Minibinder variants against an Acetoanaerobium 4Fe-4S domain-containing protein

The target was a 4Fe-4S domain-containing protein from Acetoanaerobium, or possibly one domain of it. The site combined a helical face, bearing aromatic and acidic side chains, with a neighbouring strand and nearby loops.

Target sequence: MGKLLESIMLDFIEPCTADFNRVKFHAIFDKDISEIFPYLNAQMKSAIYNVSSNSLTFKKEFRLITLHPTKLSVSKAINEFDAYEIMDMVMELVNSTYDSKSNITPLYERRANPSTIEVYKYLPKTNCKSCGCATCLSFAAKMIAGEYKINHCKTIFIEGYEEQKEKLLDMAQTFGWD

Starting sequence of the 73-residue minibinder: MSEEEKERREEALGQMAPILEEMRDKLKAGTMTYEIDREKMRRLRKIYNKNKDVLSPSDLVQIRKYVLRKVRR

Predicted complex (target, then binder):
């Protein structure tokens, strides 16, 4: 049995904007791993398989991990050494699932989105219409539907919304709205 | 931070810098492999764990960003 993934190489790493004691990093896969996303989705009950963006997101404790076809994106890693441990875990996860592929019934259905109200909770609630939606509640619904992205809400990027913005960015990464 | 702690920090960074420079040189030359990257990181982790009471999480990240930027030039 050959391995699907033979290397993961760090691309960039930087401190998180909301918590300078944590790091955000990206790494590059040596192969396209997207064929195993439905299999990983079946194996991990908490994973969110974003078919339209072709990505799979899951959490490891507080860390948010997103698999793309040739790239790894991780938020809230403890430090650079934690980042390398995460890369090792991802290598093992991908390759072990690939090796077991014939014994797994793939799941192409994504698990449930958060409700409109859950997303709305973190929006500015100004109803300013800068995004083109009549209300922030409407924007939340359209973002869940994949019609809008968080960067369409210009107001969330203004000073004073840093904590709400972080929560929305985490949701967007998890559910493929970024 | 005490003067003794500052000295330990500088010594630890001084031990890590040559390892990071080796990684930069291999990246620039196109000779970095996964195995070499992991071996260098194991050495860096050992130094970090011995001195983590005087190092910040960002110290290594800043040195790494500096090294990576020089490779792109």
């Amino acid at each position: 049995m050959g391995k699907l993934l033979e290397s993961i190489m760090l691309d960039f790493i930087e401190p998180c904007t909301a918590d300078f004691n944590r790091v955000k990093f990206h790494a590059i896969f040596d192969k396209d791993i997207s064929e195993i996303f439905p299999y990983l989705n079946a194996q991990m009950k908490s994973a969110i398989y974003n078919v339209s963006s072709n990505s799979l997101t899951f959490k490891k404790e507080f860390r948010l991990i997103t698999l793309h076809p040739t790239k790894l994106s991780v938020s809230k890693a403890i430090n650079e050494f934690d980042a390398y441990e995460i890369m090792d875990m991802v290598m093992e996860l991908v390759n072990s699932t690939y090796d077991s592929k014939s014994n797994i019934t793939p799941l192409y259905e994504r698990r449930a989105n958060p409700s409109t109200i859950e997303v709305y909770k973190y929006l500015p609630k100004t109803n300013c219409k800068s995004c083109g939606c009549a209300t922030c509640l409407s924007f939340a619904a359209k973002m869940i539907a994949g019609e809008y992205k968080i960067n369409h809400c210009k107001t969330i990027f203004i000073e004073g919304y840093e904590e709400q913005k972080e929560k929305l960015l985490d949701m967007a990464q998890t559910f493929g709205w970024d | 931070m005490s003067e003794e702690e500052k000295e330990r920090r500088e010594e630890a960074l001084g031990q890590m810098a040559p390892i990071l420079e080796e990684m930069r040189d291999k990246l620039k030359a196109g000779t970095m492999t996964y195995e070499i990257d992991r071996e260098k990181m194991r050495r860096l982790r050992k130094i970090y764990n011995k001195n983590k009471d005087v190092l910040s999480p960002s110290d290594l990240v800043q040195i790494r960003k500096y090294v990576l930027r020089k490779v792109r030039r």

All structures and binding outcomes here came from computational prediction, not from measurement.

At the start, the binder's second helix lay along the site. Its Y34 rested on target S7, M9 and M91, its D37, R38 and M41 gathered around target Y84, and its M41, L44, R45 and Y48 surrounded target F81, joined by L60 from the third helix. Binder R38, R45 and R64 formed salt bridges with target D88, E85 and E80, respectively. Each variant was built on and compared with the reference, meaning the best design up to that point.

The first variant combined R to K at position 38, L to F at position 60 and V to L at position 61. Predicted binding was much weaker, and the swaps were dropped. In the reference, binder R38 lay against target Y84 and paired with D88, binder L60 touched target F81, and binder V61 had no consistent partner. The variant could not be placed reliably on the target. Lysine keeps the charge but lacks arginine's flat, hydrogen-bonding guanidinium group, and the other swaps add bulk, but their effects could not be separated.

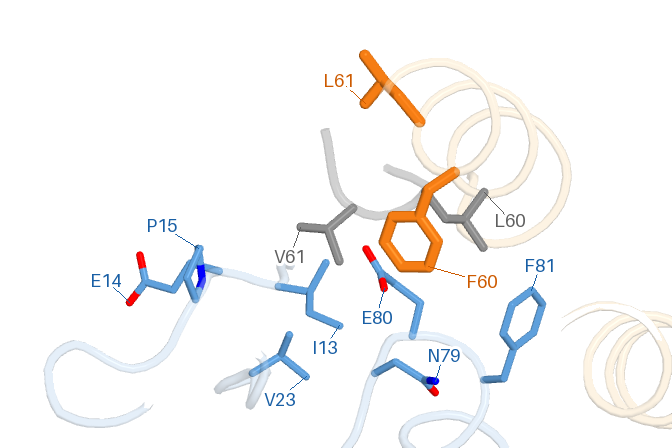
L to F at position 60 and V to L at position 61 near target I13, E14, P15, E80 and F81, with old side chains in gray, new ones in orange and target residues in blue. Dashes in these pictures mark polar contacts in a single prediction; only those that persist from model to model count as bonds in the text.

Another variant carried L to Y at position 20, Y to Q at position 34 and S to T at position 56. Predicted affinity increased, and it became the reference. Binder L20, in the first helix, had made no lasting contact, whereas Y20 lay against target E80 and hydrogen-bonded to it. Binder Q34 gave up the tyrosine's packing on target S7, M9 and M91 for a hydrogen bond to the backbone of I8. Position 56, in a loop, stayed clear of the target.

Elsewhere, binder R38 also gained a bond to the target's I8 backbone, binder P57 and V61 reached target N79 and E14, respectively, and binder R64 lost its packing on target E80 while keeping the salt bridge. A strand's backbone can offer partners for polar side chains, which may explain part of the gain, though no single swap could be credited.

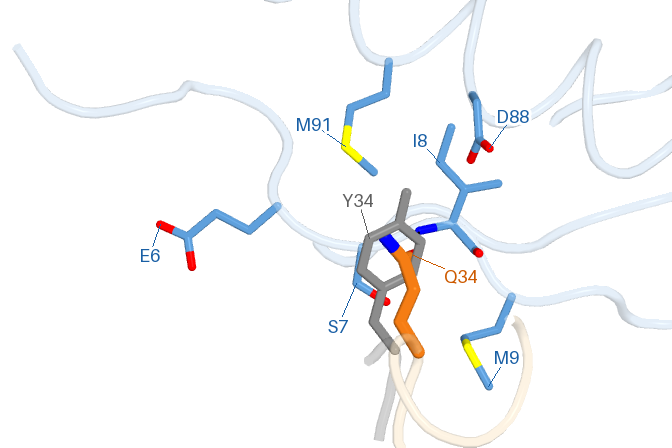
Y to Q at position 34, with target S7, I8, M9 and M91.

Swapping M to A at position 41 gave a better predicted binder, which took over as the reference. The methionine, in the second helix, had touched target E80, F81 and Y84, while the alanine touched only Y84. Binder M32 newly met target M9. The long side chain may have crowded the interface, so that a methyl group let the helix settle more comfortably despite touching less.

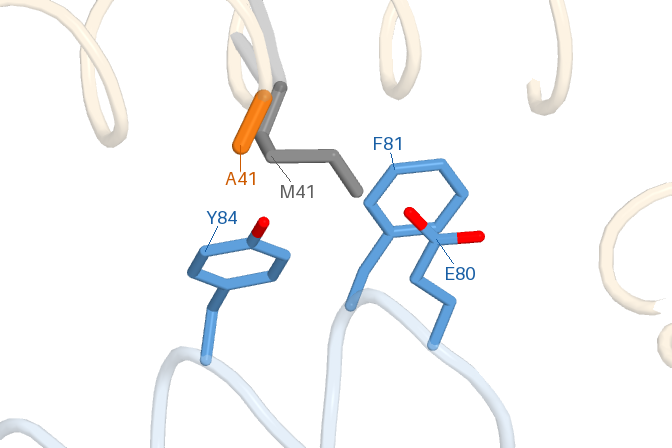
M to A at position 41, beside target E80, F81 and Y84.

R to H at position 64 was predicted to impair binding severely and was not kept. From the third helix, the arginine had packed against target L10 and formed a salt bridge with E80. Histidine touched target L10 and I13 but lost the bridge. It is shorter and mostly uncharged at neutral pH, and its extra hydrophobic contact apparently could not replace the charge pair.

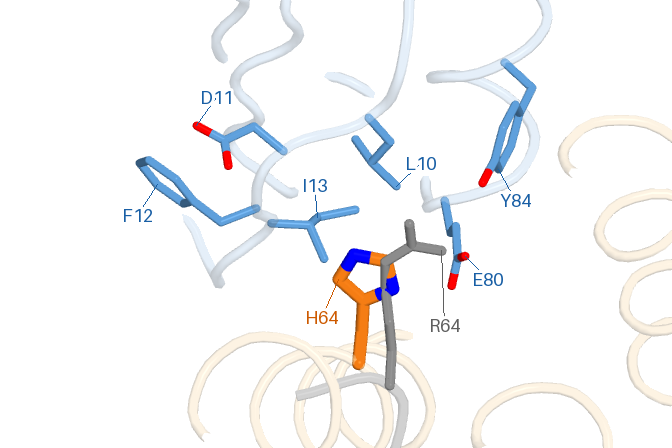
R to H at position 64, with target L10, I13, E80 and Y84.

With Y to R at position 48, predicted affinity decreased, so the tyrosine stayed. Both residues lay against target F81 from the second helix, and the change in partners was therefore no explanation. A rigid aromatic ring plausibly fitted the phenylalanine better than a flexible, charged chain did.

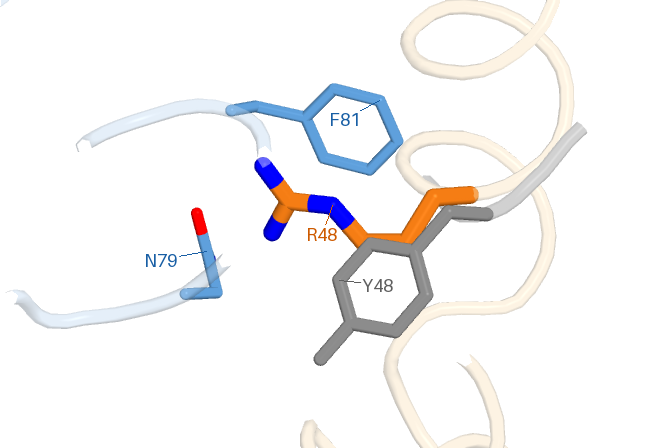
Y to R at position 48, near target N79 and F81.

Q to Y at position 62 left predicted binding essentially unchanged, and the reference was retained. The glutamine, in the third helix, had no regular target partner, while the tyrosine reached target P15. Aromatic rings often pack well on proline, but this added contact brought no evident benefit.

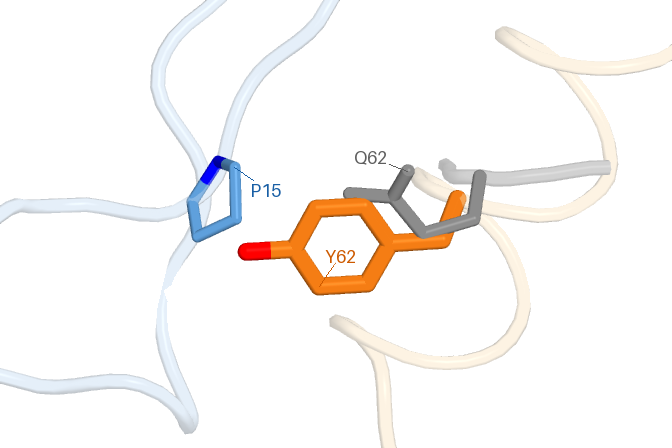
Q to Y at position 62, next to target P15.

The next variant joined Q to Y at position 34, S to V at position 58 and L to I at position 60. It was a much poorer predicted binder and was set aside. In the reference, binder Q34 bonded to the target's I8 backbone, S58 only grazed target P15, and L60 lay on target F81. No dependable complex emerged for the variant. Tyrosine at position 34 had been compatible with the starting pose, so its return was not an obvious sole cause. Valine and isoleucine branch close to the backbone and might have disturbed the third helix.

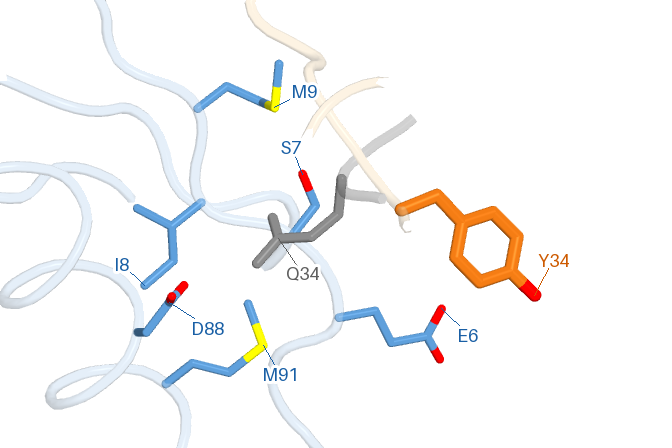
Q to Y at position 34, with the variant laid onto the earlier design's pose near target S7, I8, M9 and M91.

After Q to F at position 34 alone, predicted binding was weaker, and glutamine was kept. The binder adopted a different pose. In place of the bond to the target's I8 backbone, F34 packed against target I13 and E80 and made a backbone-to-backbone hydrogen bond with I13. A phenylalanine side chain cannot make glutamine's hydrogen bonds, which suggested that the polar link had helped to position the binder.

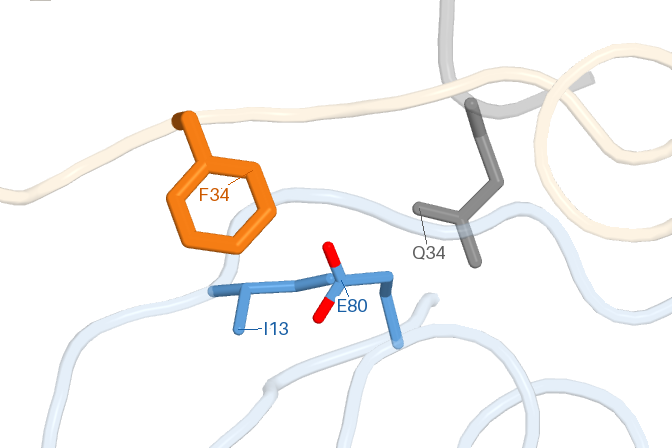
Q to F at position 34, with the old binder laid onto the new pose beside target I13 and E80.

Y to L at position 20, Q to I at position 34 and R to E at position 64 were made together. Predicted affinity fell sharply, and none was carried forward. The model found no convincing placement. The swaps removed the side chains that had hydrogen-bonded to target E80 and the I8 backbone, and put a negative charge where arginine had paired with E80. Any of these changes could have contributed.

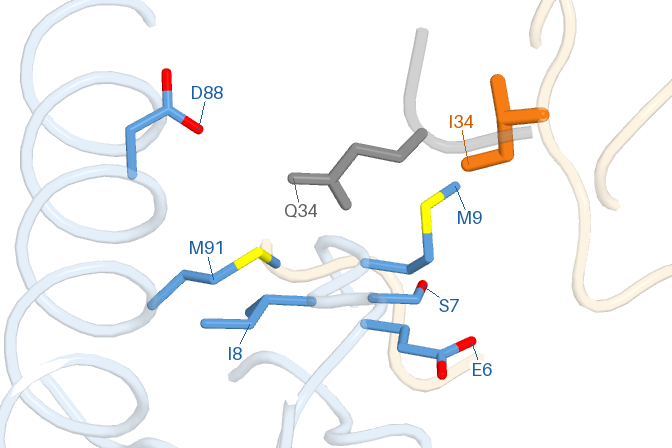
Q to I at position 34, with the variant laid onto the earlier design's pose near target S7, I8, M9 and M91.

D to N at position 37 made predicted binding far weaker, leaving the reference in place. The aspartate, in the second helix, had touched target M9 and Y84 and hydrogen-bonded to Y84. Asparagine retained only the M9 contact. Since the residues are nearly the same size, the loss pointed to the carboxylate, a stronger hydrogen-bond acceptor than an amide.

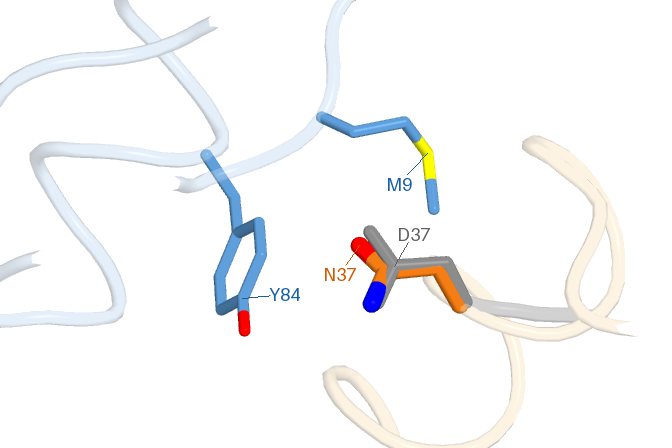
D to N at position 37, with target M9 and Y84.

Y to S at position 48 produced a far poorer predicted binder and was discarded. Serine still touched target F81, as the tyrosine had, but the pose shifted. Together with the milder loss for arginine, this suggested that the position needed a broad surface against F81, best supplied by the ring.

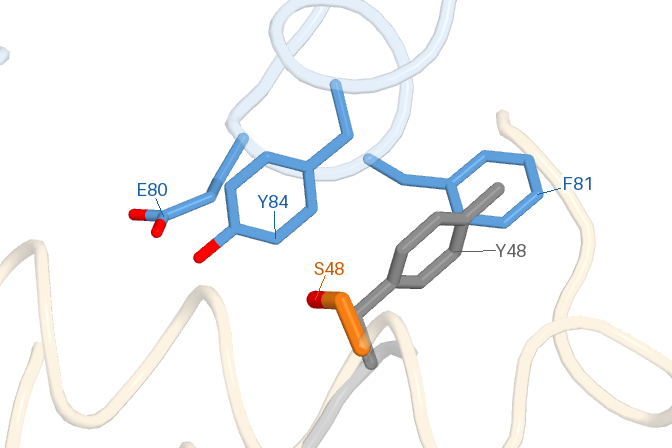
Y to S at position 48, with the old binder laid onto the new pose near target E80, F81 and Y84.

A further variant combined D to N at position 37, R to I at position 38 and Y to W at position 48. These swaps were predicted to impair binding greatly and were not adopted. No trustworthy pose remained in which to follow the old contacts with target I8, M9, F81, Y84 and D88. The asparagine had already been very costly alone, so the result said little about isoleucine or tryptophan individually.

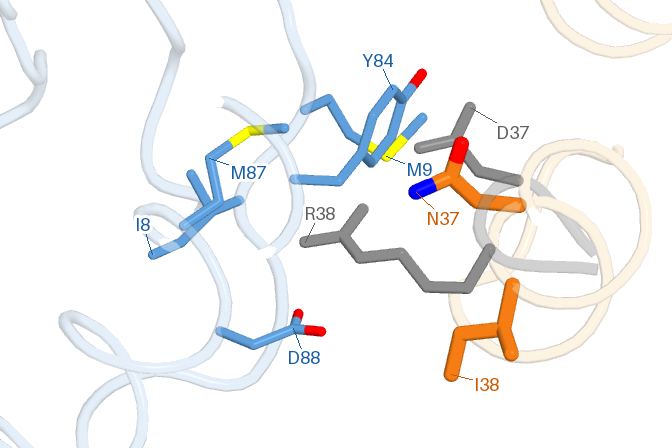
D to N at position 37 and R to I at position 38, with the variant laid onto the earlier design's pose near target I8, M9, Y84 and D88.

For R to D at position 64, predicted affinity decreased steeply, and the arginine remained. Where arginine had lain on target L10 and bridged to E80, aspartate yielded no reliable complex. A short acidic side chain would lose reach and could repel E80. The histidine and glutamate variants likewise fitted a need for positive charge here.

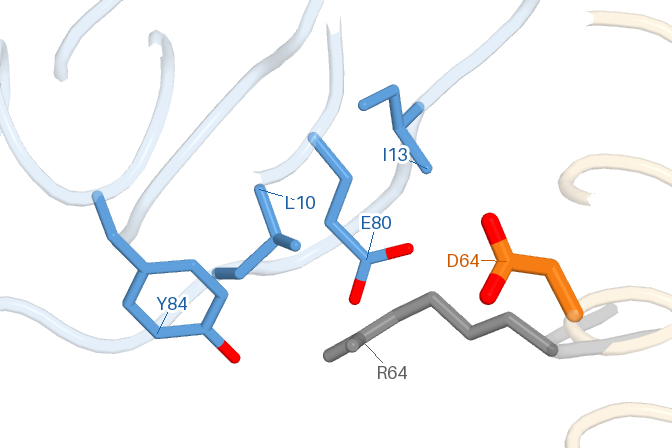
R to D at position 64, with the variant laid onto the earlier design's pose near target L10, I13, E80 and Y84.

R to I at position 38, on its own, gave much weaker predicted binding and was not retained. The arginine had linked the target's strand and helix by bonding to the I8 backbone, lying on Y84 and pairing with D88. With isoleucine, the binder could not be docked with confidence. A short hydrocarbon side chain offers neither polar interaction, which probably accounted for the loss.

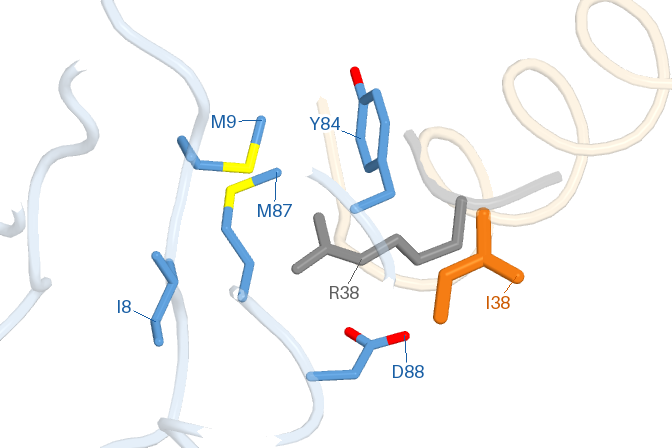
R to I at position 38, with the variant laid onto the earlier design's pose near target I8, Y84, M87 and D88.

D to E at position 37 was predicted to improve binding, and this variant became the reference. Glutamate kept the packing on target M9 and Y84 but exchanged the hydrogen bond to Y84 for one to the backbone of L10. Binder R38 gained contact with target M87, while binder M32 left target M9. The extra methylene apparently brought the carboxylate within reach of the strand. Read alongside the asparagine result, this suggested that a well-anchored carboxylate mattered more than the bond to Y84 itself.

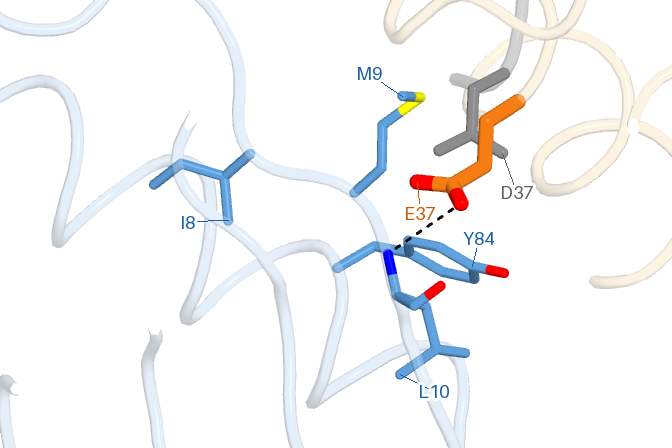
D to E at position 37, with target I8, M9, L10 and Y84.

That variant was the best overall, with a confidently modelled interface and much stronger predicted binding than the start. It carried L to Y at position 20, Y to Q at position 34, D to E at position 37, M to A at position 41 and S to T at position 56.

Final sequence: MSEEEKERREEALGQMAPIYEEMRDKLKAGTMTQEIEREKARRLRKIYNKNKDVLTPSDLVQIRKYVLRKVRR

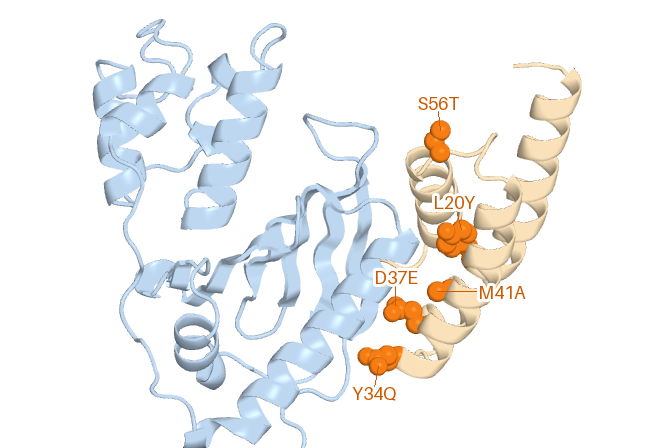
The whole final complex, with the target in pale blue, the binder in pale orange and side chains that differ from the start as orange spheres.

Against this target, the predictions favored polar anchors on the strand backbone: binder Q34 and R38 to target I8, and binder E37 to target L10. They favored arginines at binder positions 38 and 64, facing target D88 and E80, and a small side chain at position 41 against target Y84. Target F81 was best served by tyrosine at binder position 48, supported by L44, R45 and L60. Binder Y20 on target E80, P57 on N79 and V61 on I13 to P15 completed the interface, though none was tested alone. The changes to avoid, by these predictions, were removing the charge at binder positions 37, 38 or 64, reversing it at 64, putting phenylalanine at 34, and replacing the ring at 48 with a small or flexible side chain.